The target is small ribosomal subunit protein uS3 from Rickettsia bellii.

Target sequence: MGQKVCAHGFRVGPTLIKGWDSVFYAEKQYKTLFIQDLKIRELVNKSFTQAQVSRILIERPSNKSIIININAKKPNIIIGKNGSEIDKLKKAIEKMTSLSEVYINIHEVRKFNIDAAIVAQTIASQLEKRVSFRKAMKTAIQASFKQGGQGIRVSCSGRLGGAEIARTEWYIEGRMPLHTLRADIDYSTAEAITTYGVIGVKVWIYKGEYTENKRYN

Starting nanobody, numbered sequentially rather than by an antibody scheme: EVQLLESGGGEVQPGGSLRLSCAASGFIIIQYRMSWYRQAPGKQREWVSTITKIGRTAYAESVKGRFTISRDNAKNTLYLQMSSLRAEDTAVYYCATPRGPDDPSDNGGHYYWGQGTLVTVKP

Modelled complex:
């Protein structure tokens, strides 16, 4: 599973119709919609890298409509002046999906230093700007705890500091109960493109234990 | 299970072209960064190219302008289009991806590799 992914945002399963042809059509439609959802996620993340998108939830309440919910650190970048950027996104998705009803909802992530996706993207951006990988990781850890984080693990893999041999360095602070079903762990990755290769960034943030209601939400 | 299967290698003259393929199963390639590496006899494996999760591409300086990485998400297949091949491009080429999905227990840095495909550029 890629970056922190909610369920695909649409129901998965065969149609109610019996027979070989009906099952085949249902399977083909599912694959087409799944690929389309991945293309939408790629478009949003590529178009709004500076907004630092945390989560994209895609819902298909009918065969004519799609709802795209975007959580971001800087929602104003996705909206644009007088809605210019969000209108462009809406039109691109209308063209991509051929759907008549496209709805886009933008939500701000206020506690962005305990959001794994945003933290990973921040570290990756700093590495592309040649900030020391150790400083980038330690700064992220400090910022996480200032916003109430209970535990954080960060790692960078690749030719760190331009070294000839690729390696992984990581830091862990606080609690990280990775083997507990009740643990709410926010995990995400990002990539930093450098002249000597790509550095992979991974972030785990412990947010506490699920209650029964939160586990199902 | 994750499987990566390279194909398309062979012998080629200097200046020639080849297209390598890497068929992936057990995961969806658009969700992960995908890379090509190569290893010449007696040398360490070296990075060639990467396509990131969001579609950004990157190339080693030695192949920039000559090689193109791409993917066909419907076929779940990674490609490397190689042109203007030189003798120093002779190597076994591997496709690679970070092992595992976004599993919090991933121990950071394990890569899953294909078996490789040999490219030979004759002198």
């Amino acid at each position: 599973m890629g970056q922190k992914v909610c369920a695909h945002g649409f129901r998965v399963g065969p149609t109610l119709i019996k027979g070989w042809d009906s099952v085949f059509y249902a399977e083909k439609q599912y694959k087409t919609l799944f690929i389309q959802d991945l293309k939408i996620r790629e478009l949003v993340n590529k178009s709004f890298t500076q907004a630092q998108v945390s989560r994209i939830l895609i819902e298909r309440p009918s065969n004519k409509s799609i709802i795209i919910n975007i959580n971001a650190k800087k929602p104003n970048i996705i909206i644009g002046k007088n809605g210019s950027e969000i209108d462009k996104l809406k039109k691109a998705i209308e063209k991509m999906t051929s759907l008549s009803e496209v709805y886009i909802n933008i939500h701000e992530v206020r506690k962005f230093n305990i959001d794994a996706a945003i933290v990973a993207q921040t570290i990756a951006s700093q590495l592309e700007k040649r900030v020391s990988f150790r400083k980038a990781m330690k700064t992220a850890i400090q910022a996480s705890f200032k916003q109430g984080g209970q535990g954080i693990r960060v790692s960078c893999s690749g030719r760190l500091g331009g070294a000839e041999i690729a390696r992984t360095e990581w830091y862990i602070e606080g609690r990280m109960p990775l083997h507990t079903l009740r643990a709410d762990i926010d995990y995400s990755t990002a990539e930093a493109i450098t002249t000597y290769g790509v550095i992979g960034v991974k972030v785990w943030i412990y947010k506490g234990e699920y209650t029964e209601n939160k586990r199902y939400n | 299970e994750v499987q990566l299967l390279e194909s398309g290698g062979g012998e080629v003259q200097p200046g020639g072209s080849l297209r390598l393929s890497c068929a992936a199963s057990g995961f969806i390639i658009i969700q992960y960064r995908m890379s090509w590496y190569r290893q010449a006899p007696g040398k360490q494996r070296e990075w060639v190219s990467t396509i990131t999760k969001i579609g950004r591409t990157a190339y080693a300086e030695s192949v920039k302008g000559r090689f193109t990485i791409s993917r066909d998400n419907a076929k779940n297949t990674l490609y490397l289009q190689m042109s203007s091949l030189r003798a120093e491009d002779t190597a076994v080429y591997y496709c690679a991806t970070p092992r595992g999905p976004d599993d919090p227990s991933d121990n950071g840095g394990h890569y899953y590799w294909g078996q490789g495909t040999l490219v030979t550029v004759k002198p």

All structures and binding outcomes here are predicted by computation; none is measured.

## Trial 1: positions 28, 106 and 109

The binder receives leucine in place of Ile28 in CDR1 and, in CDR3, asparagine in place of Asp106 and isoleucine in place of Gly109. Ile28 rests against target Phe34, Asp106 grazes target Lys202, and Gly109 has no consistent partner.

The modelled interface improves, and this design becomes the baseline for the next comparison. Leu28 stays on Phe34, Asn106 brushes target Arg153, and Ile109 meets target Ser157, while binder Asn107 gains a hydrogen bond to Arg153. Filling the space beside a former glycine may help, but the three effects cannot be separated.

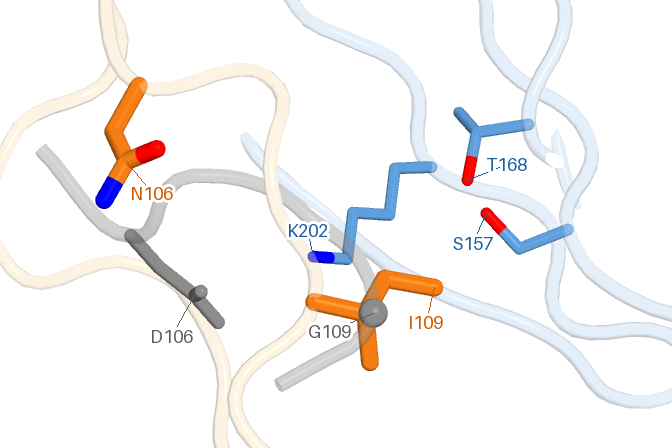
Asparagine in place of Asp106 and isoleucine in place of Gly109, with old side chains gray, new ones orange, and target Ser157, Thr168 and Lys202 blue. The close-ups each come from a single predicted structure, whose polar contacts are dashed; the text goes by what most predictions agree on, which may be fewer bonds.

## Trial 2: position 107

Threonine goes in place of Asn107, a CDR3 residue that hydrogen-bonds to target Arg153 and lies against target Trp170.

Predicted affinity falls sharply, so the baseline stays. The binder shifts, Thr107 settles on target Ala166, and binder Arg33 loses its packing against target Glu191. The shorter, branched side chain may be unable to reach asparagine's partners.

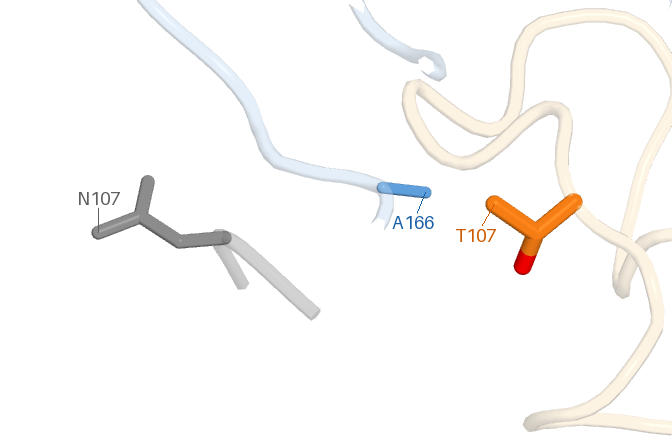
Threonine in place of Asn107, with target Ala166.

## Trial 3: positions 32, 100 and 107

Threonine in place of Asn107 returns, joined by lysine in place of Tyr32 in CDR1 and aspartate in place of Gly100 in CDR3. Asn107 engages target Arg153 and Trp170, Tyr32 makes no lasting contact, and Gly100 skims target Lys202.

This combination is expected to be a stronger binder, and all three substitutions enter the baseline. The contacts do not explain why: Lys32 finds no regular partner, Asp100 only skims Lys202, and Thr107 lightly touches target Arg153, Thr168 and Trp204. A substitution predicted to be harmful alone can thus belong to a favorable set.

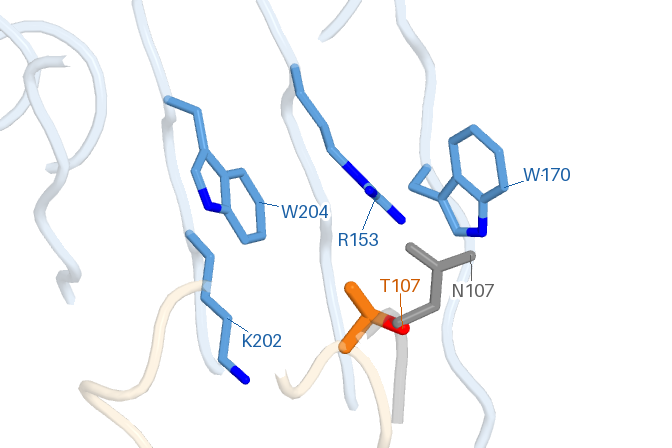
Threonine in place of Asn107, with target Arg153, Trp170, Lys202 and Trp204.

## Trial 4: position 52

CDR2 takes alanine in place of Thr52, which sits against target Glu191 and Ile193.

The substitution is predicted to be very harmful and is dropped. No reliable binding arrangement emerges. Threonine offers both a hydroxyl and a methyl group to this partly polar, partly hydrophobic patch, and alanine is probably too small to fill it.

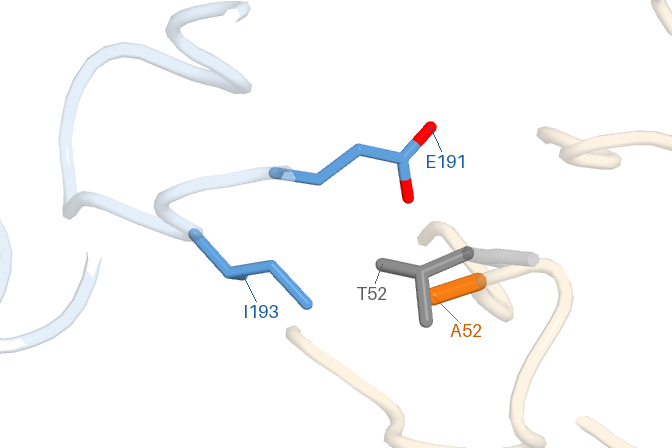
Alanine in place of Thr52, with target Glu191 and Ile193.

## Trial 5: positions 56, 58 and 101

This trial puts methionine in place of Arg56 and valine in place of Ala58 in CDR2, plus tyrosine in place of Pro101 in CDR3. Both CDR2 residues contact target Ile193, and Arg56 forms a salt bridge with target Glu128. The Pro101 backbone hydrogen-bonds to target Tyr187.

The modelled interface deteriorates badly, and nothing is kept. The binder can no longer be placed with confidence. Losing the salt bridge is a plausible cause, as is crowding by valine or tyrosine.

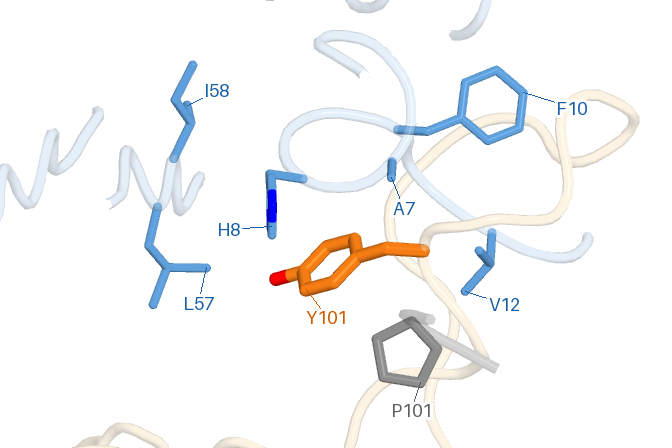
Tyrosine in place of Pro101, with target residues including His8, Phe10 and Val12.

## Trial 6: position 30

In CDR1, glutamate stands in place of Ile30, which leans on Leu38 and Glu42 of a target helix.

The variant is expected to be a much weaker binder, leaving the baseline unchanged. Its position on the target is uncertain. A carboxylate likely suits neither neighbor, being poor company for leucine and repelled by glutamate.

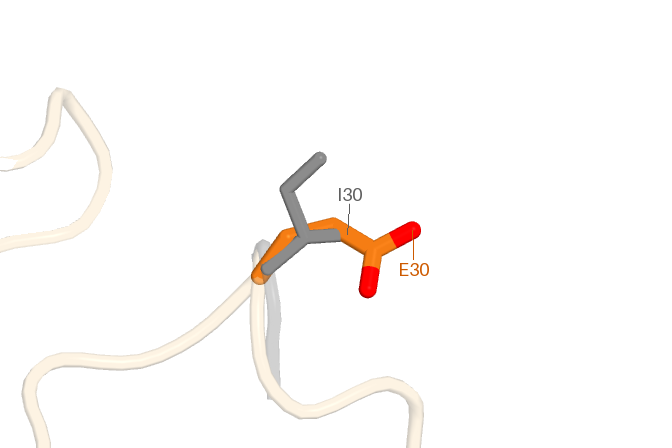
Glutamate in place of Ile30, with no target residue near enough to draw.

## Trial 7: positions 53, 101 and 102

The substitutions are valine in place of Lys53 in CDR2, with glutamate in place of Pro101 and threonine in place of Asp102 in CDR3. Lys53 hydrogen-bonds to target Thr189 and holds target Glu191 through packing and a backbone hydrogen bond. Pro101 has its backbone bond to target Tyr187, while Asp102 grazes Tyr187 and Thr189.

Predicted affinity falls, and the set is discarded. Val53 keeps the Glu191 contacts but loses Thr189. Glu101 and Thr102 make backbone hydrogen bonds to target Lys202 and Arg153, respectively, which perhaps fail to offset the bonds lost.

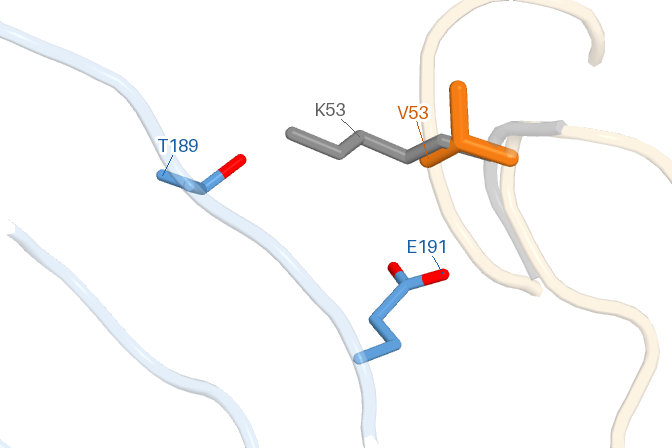
Valine in place of Lys53, with target Thr189 and Glu191.

## Trial 8: position 52

Aspartate is tried in place of Thr52, the CDR2 residue beside target Glu191 and Ile193.

Predicted affinity falls steeply, so threonine remains. There is no dependable model of the complex. Repulsion from Glu191 may contribute, but neutral alanine also fares badly, which suggests that threonine's particular fit matters.

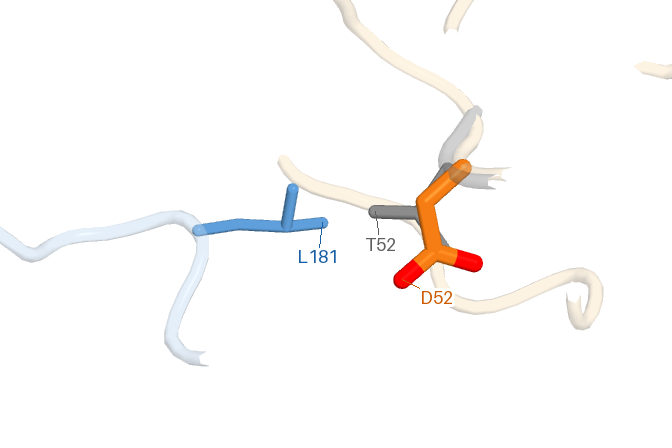
Aspartate in place of Thr52, with target Leu181.

## Trial 9: position 101

CDR3 receives isoleucine in place of Pro101, whose backbone hydrogen-bonds to target Tyr187.

The substitution is predicted to be helpful and joins the baseline. Ile101 gives up that bond and merely brushes target Lys202, but binder Asp102 now rests on target Trp204. The benefit may be indirect, with isoleucine letting the loop settle differently. Removing proline is no guarantee, since tyrosine and glutamate here belong to unfavorable combinations.

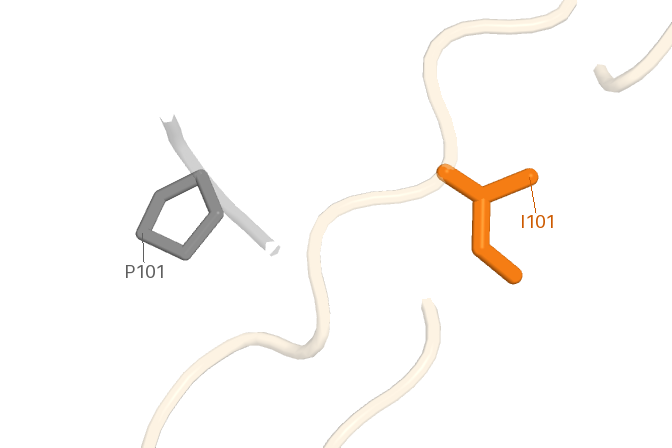
Isoleucine in place of Pro101, with no target residue near enough to draw.

## Trial 10: positions 28, 54 and 110

Each CDR changes, with isoleucine in place of Leu28, alanine in place of Ile54 and tyrosine in place of His110. Leu28 contacts target Phe34, Ile54 lies against target Asn45, and His110 has no stable partner.

The modelled interface deteriorates, and the baseline stands. Ile28 reaches target Phe34 and Ile35, Ala54 only skims target Glu42, Asn45 and Lys46, and Tyr110 stays unengaged. Despite added contacts with the helix, binder Asp102 and Pro104 lose their packing on target Trp204 and Trp170, respectively. Those losses, or the smaller side chain at 54, could be responsible.

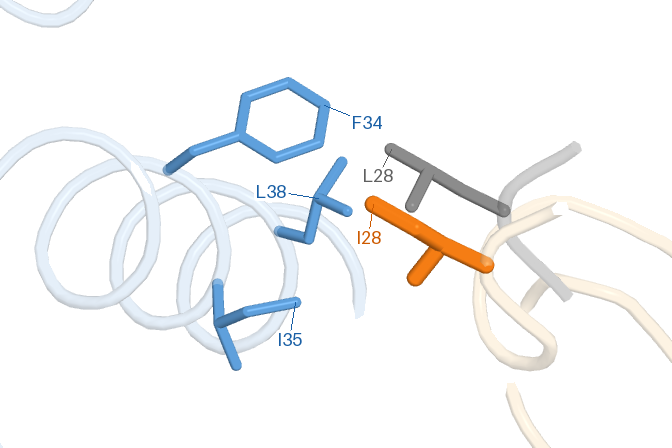
Isoleucine in place of Leu28, with target Phe34, Ile35 and Leu38.

## Trial 11: positions 56, 103 and 109

Here the binder has valine in place of Arg56, isoleucine in place of Asp103 and histidine in place of Ile109. In CDR2, Arg56 pairs with target Glu128 and touches target Ile193. In CDR3, Asp103 grazes target Arg153, while Ile109 nestles among target Ser157, Gly158, Ala166 and Arg167.

Together these are predicted to be very harmful, and none is retained. Without a trustworthy placement, new contacts cannot be read. Loss of the salt bridge or of the isoleucine packing may be the cause.

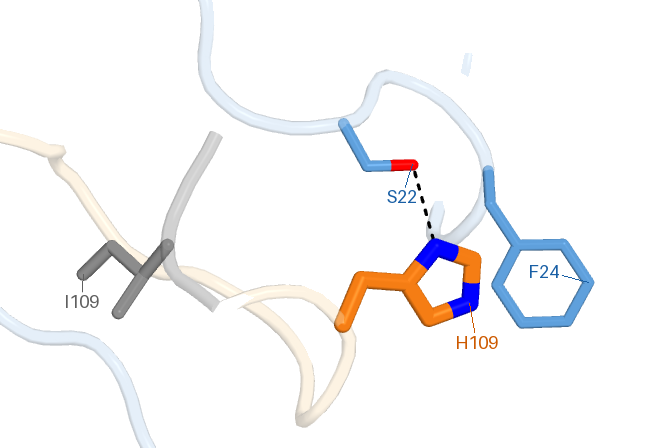
Histidine in place of Ile109, with target Ser22 and Phe24.

## Trial 12: positions 54, 104 and 108

CDR2 gets threonine in place of Ile54, and CDR3 gets valine in place of Pro104 and histidine in place of Gly108. Ile54 touches target Asn45, Pro104 lies against target Arg153 and Trp170, and the Gly108 backbone hydrogen-bonds to target Thr168.

A far weaker binder is expected, so the baseline holds. Thr54 keeps Asn45, and Val104 keeps Trp170 and adds a backbone bond to it. However, His108 only brushes target Ala166 and Thr168, and binder Thr107 also loses its backbone bond to Thr168. Glycine may permit a loop shape that this backbone pairing needs.

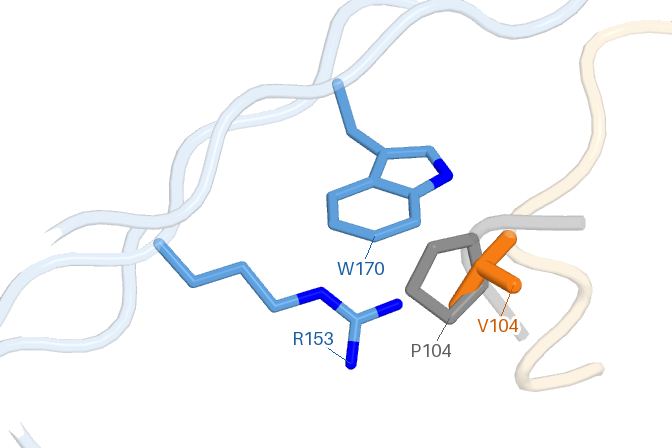
Valine in place of Pro104, with target Arg153 and Trp170.

## Trial 13: positions 53, 101 and 109

Arginine in place of Lys53 accompanies two CDR3 reversions, proline in place of Ile101 and glycine in place of Ile109. Lys53 engages target Thr189 and Glu191, Ile101 skims target Lys202, and Ile109 covers the patch around target Ser157 and Ala166.

The modelled interface deteriorates markedly, and all three are set aside. Arg53 keeps the Thr189 hydrogen bond and forms a salt bridge with Glu191, but the binder shifts. Pro101 grazes target Gln3, Gly109 leaves its patch, and CDR3 packing on target Trp170 and Trp204 is lost. Earlier trials make the reversions the likelier cause, though arginine is not tested alone.

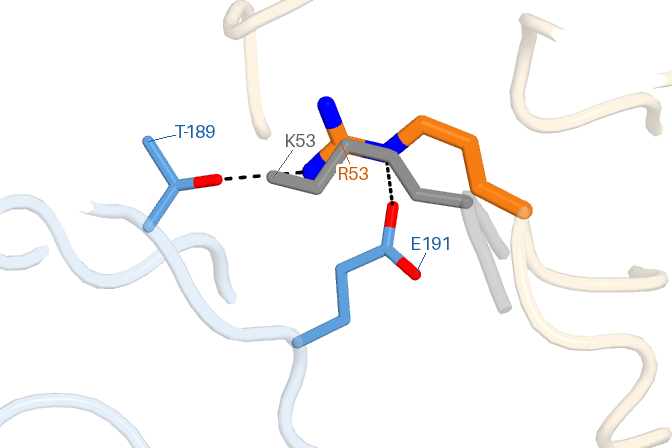
Arginine in place of Lys53, with target Thr189 and Glu191.

## Trial 14: position 30

CDR1 takes tyrosine in place of Ile30, which in this baseline rests on target Leu38.

Predicted affinity rises, and the substitution is carried forward. Tyr30 spans target Phe34 and Leu38, while binder Leu28 releases Phe34 and framework Ala74 meets target Ile35. Elsewhere, binder Pro104 trades target Trp170 for Ile172, and binder Lys53 loses its packing against target Glu191. A broad, uncharged ring probably covers this hydrophobic helix face better than isoleucine or glutamate does.

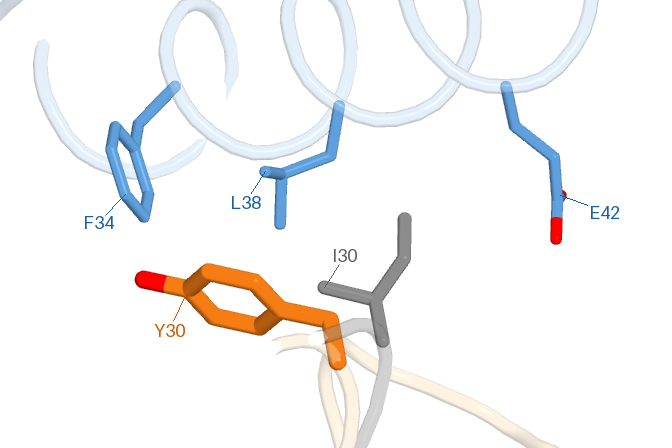
Tyrosine in place of Ile30, with target Phe34, Leu38 and Glu42.

## Trial 15: positions 33, 52 and 104

Across the three CDRs come asparagine in place of Arg33, arginine in place of Thr52 and phenylalanine in place of Pro104. Arg33 contacts target Glu191 and Val198, Thr52 contacts target Glu191 and Ile193, and Pro104 contacts target Arg153 and Ile172.

Predicted affinity falls a long way, and the baseline is retained. The binder adopts a different orientation, in which Asn33 hydrogen-bonds to Glu191, Arg52 pairs with target Glu128, and Phe104 lies against target Leu178, Ile185 and Trp204. The bulkier residues may not fit the earlier arrangement.

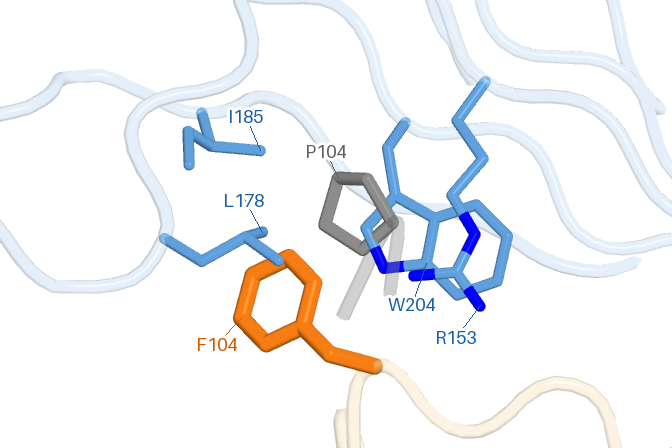
Phenylalanine in place of Pro104, with target Arg153, Leu178, Ile185 and Trp204.

## The resulting design and its lessons

The best design is that of trial 14, expected to be a much stronger binder than the starting nanobody. It carries the new residues Leu28, Tyr30, Lys32, Asp100, Ile101, Asn106, Thr107 and Ile109.

Final sequence: EVQLLESGGGEVQPGGSLRLSCAASGFLIYQKRMSWYRQAPGKQREWVSTITKIGRTAYAESVKGRFTISRDNAKNTLYLQMSSLRAEDTAVYYCATPRDIDDPSNTGIHYYWGQGTLVTVKP

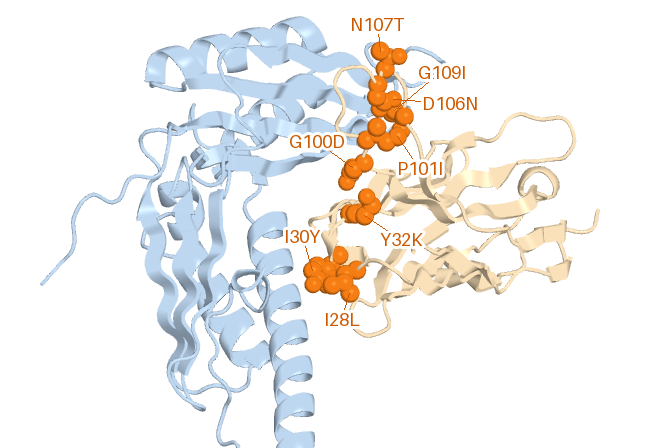
The whole complex, with the target pale blue, the binder pale orange, and side chains that differ from the start as orange spheres.

The predictions favor an aromatic side chain at binder position 30, against target Phe34 and Leu38, and compact threonine at 52, against target Glu191 and Ile193. They also favor isoleucine over proline at 101, apparently for its effect on the loop. Single substitutions support all three preferences.

Combined substitutions point, less firmly, to keeping binder Arg33 and Lys53 near target Glu191, Ile54 on target Asn45, and a positive Arg56 opposite target Glu128. In CDR3 they favor Pro104, a Gly108 that allows backbone bonding to target Thr168, and hydrophobic bulk at 109. The final model also pairs binder Asp100 and Asp102 with target Lys202. Its framework contacts, including Trp47 on target Tyr196 and Arg71 with target Glu42, remain untested.

The predictions argue against negative charge at binder position 30 or 52, against shrinking or greatly enlarging Thr52, and against combinations that remove the Arg56 salt bridge or pull CDR3 away from the target's strands.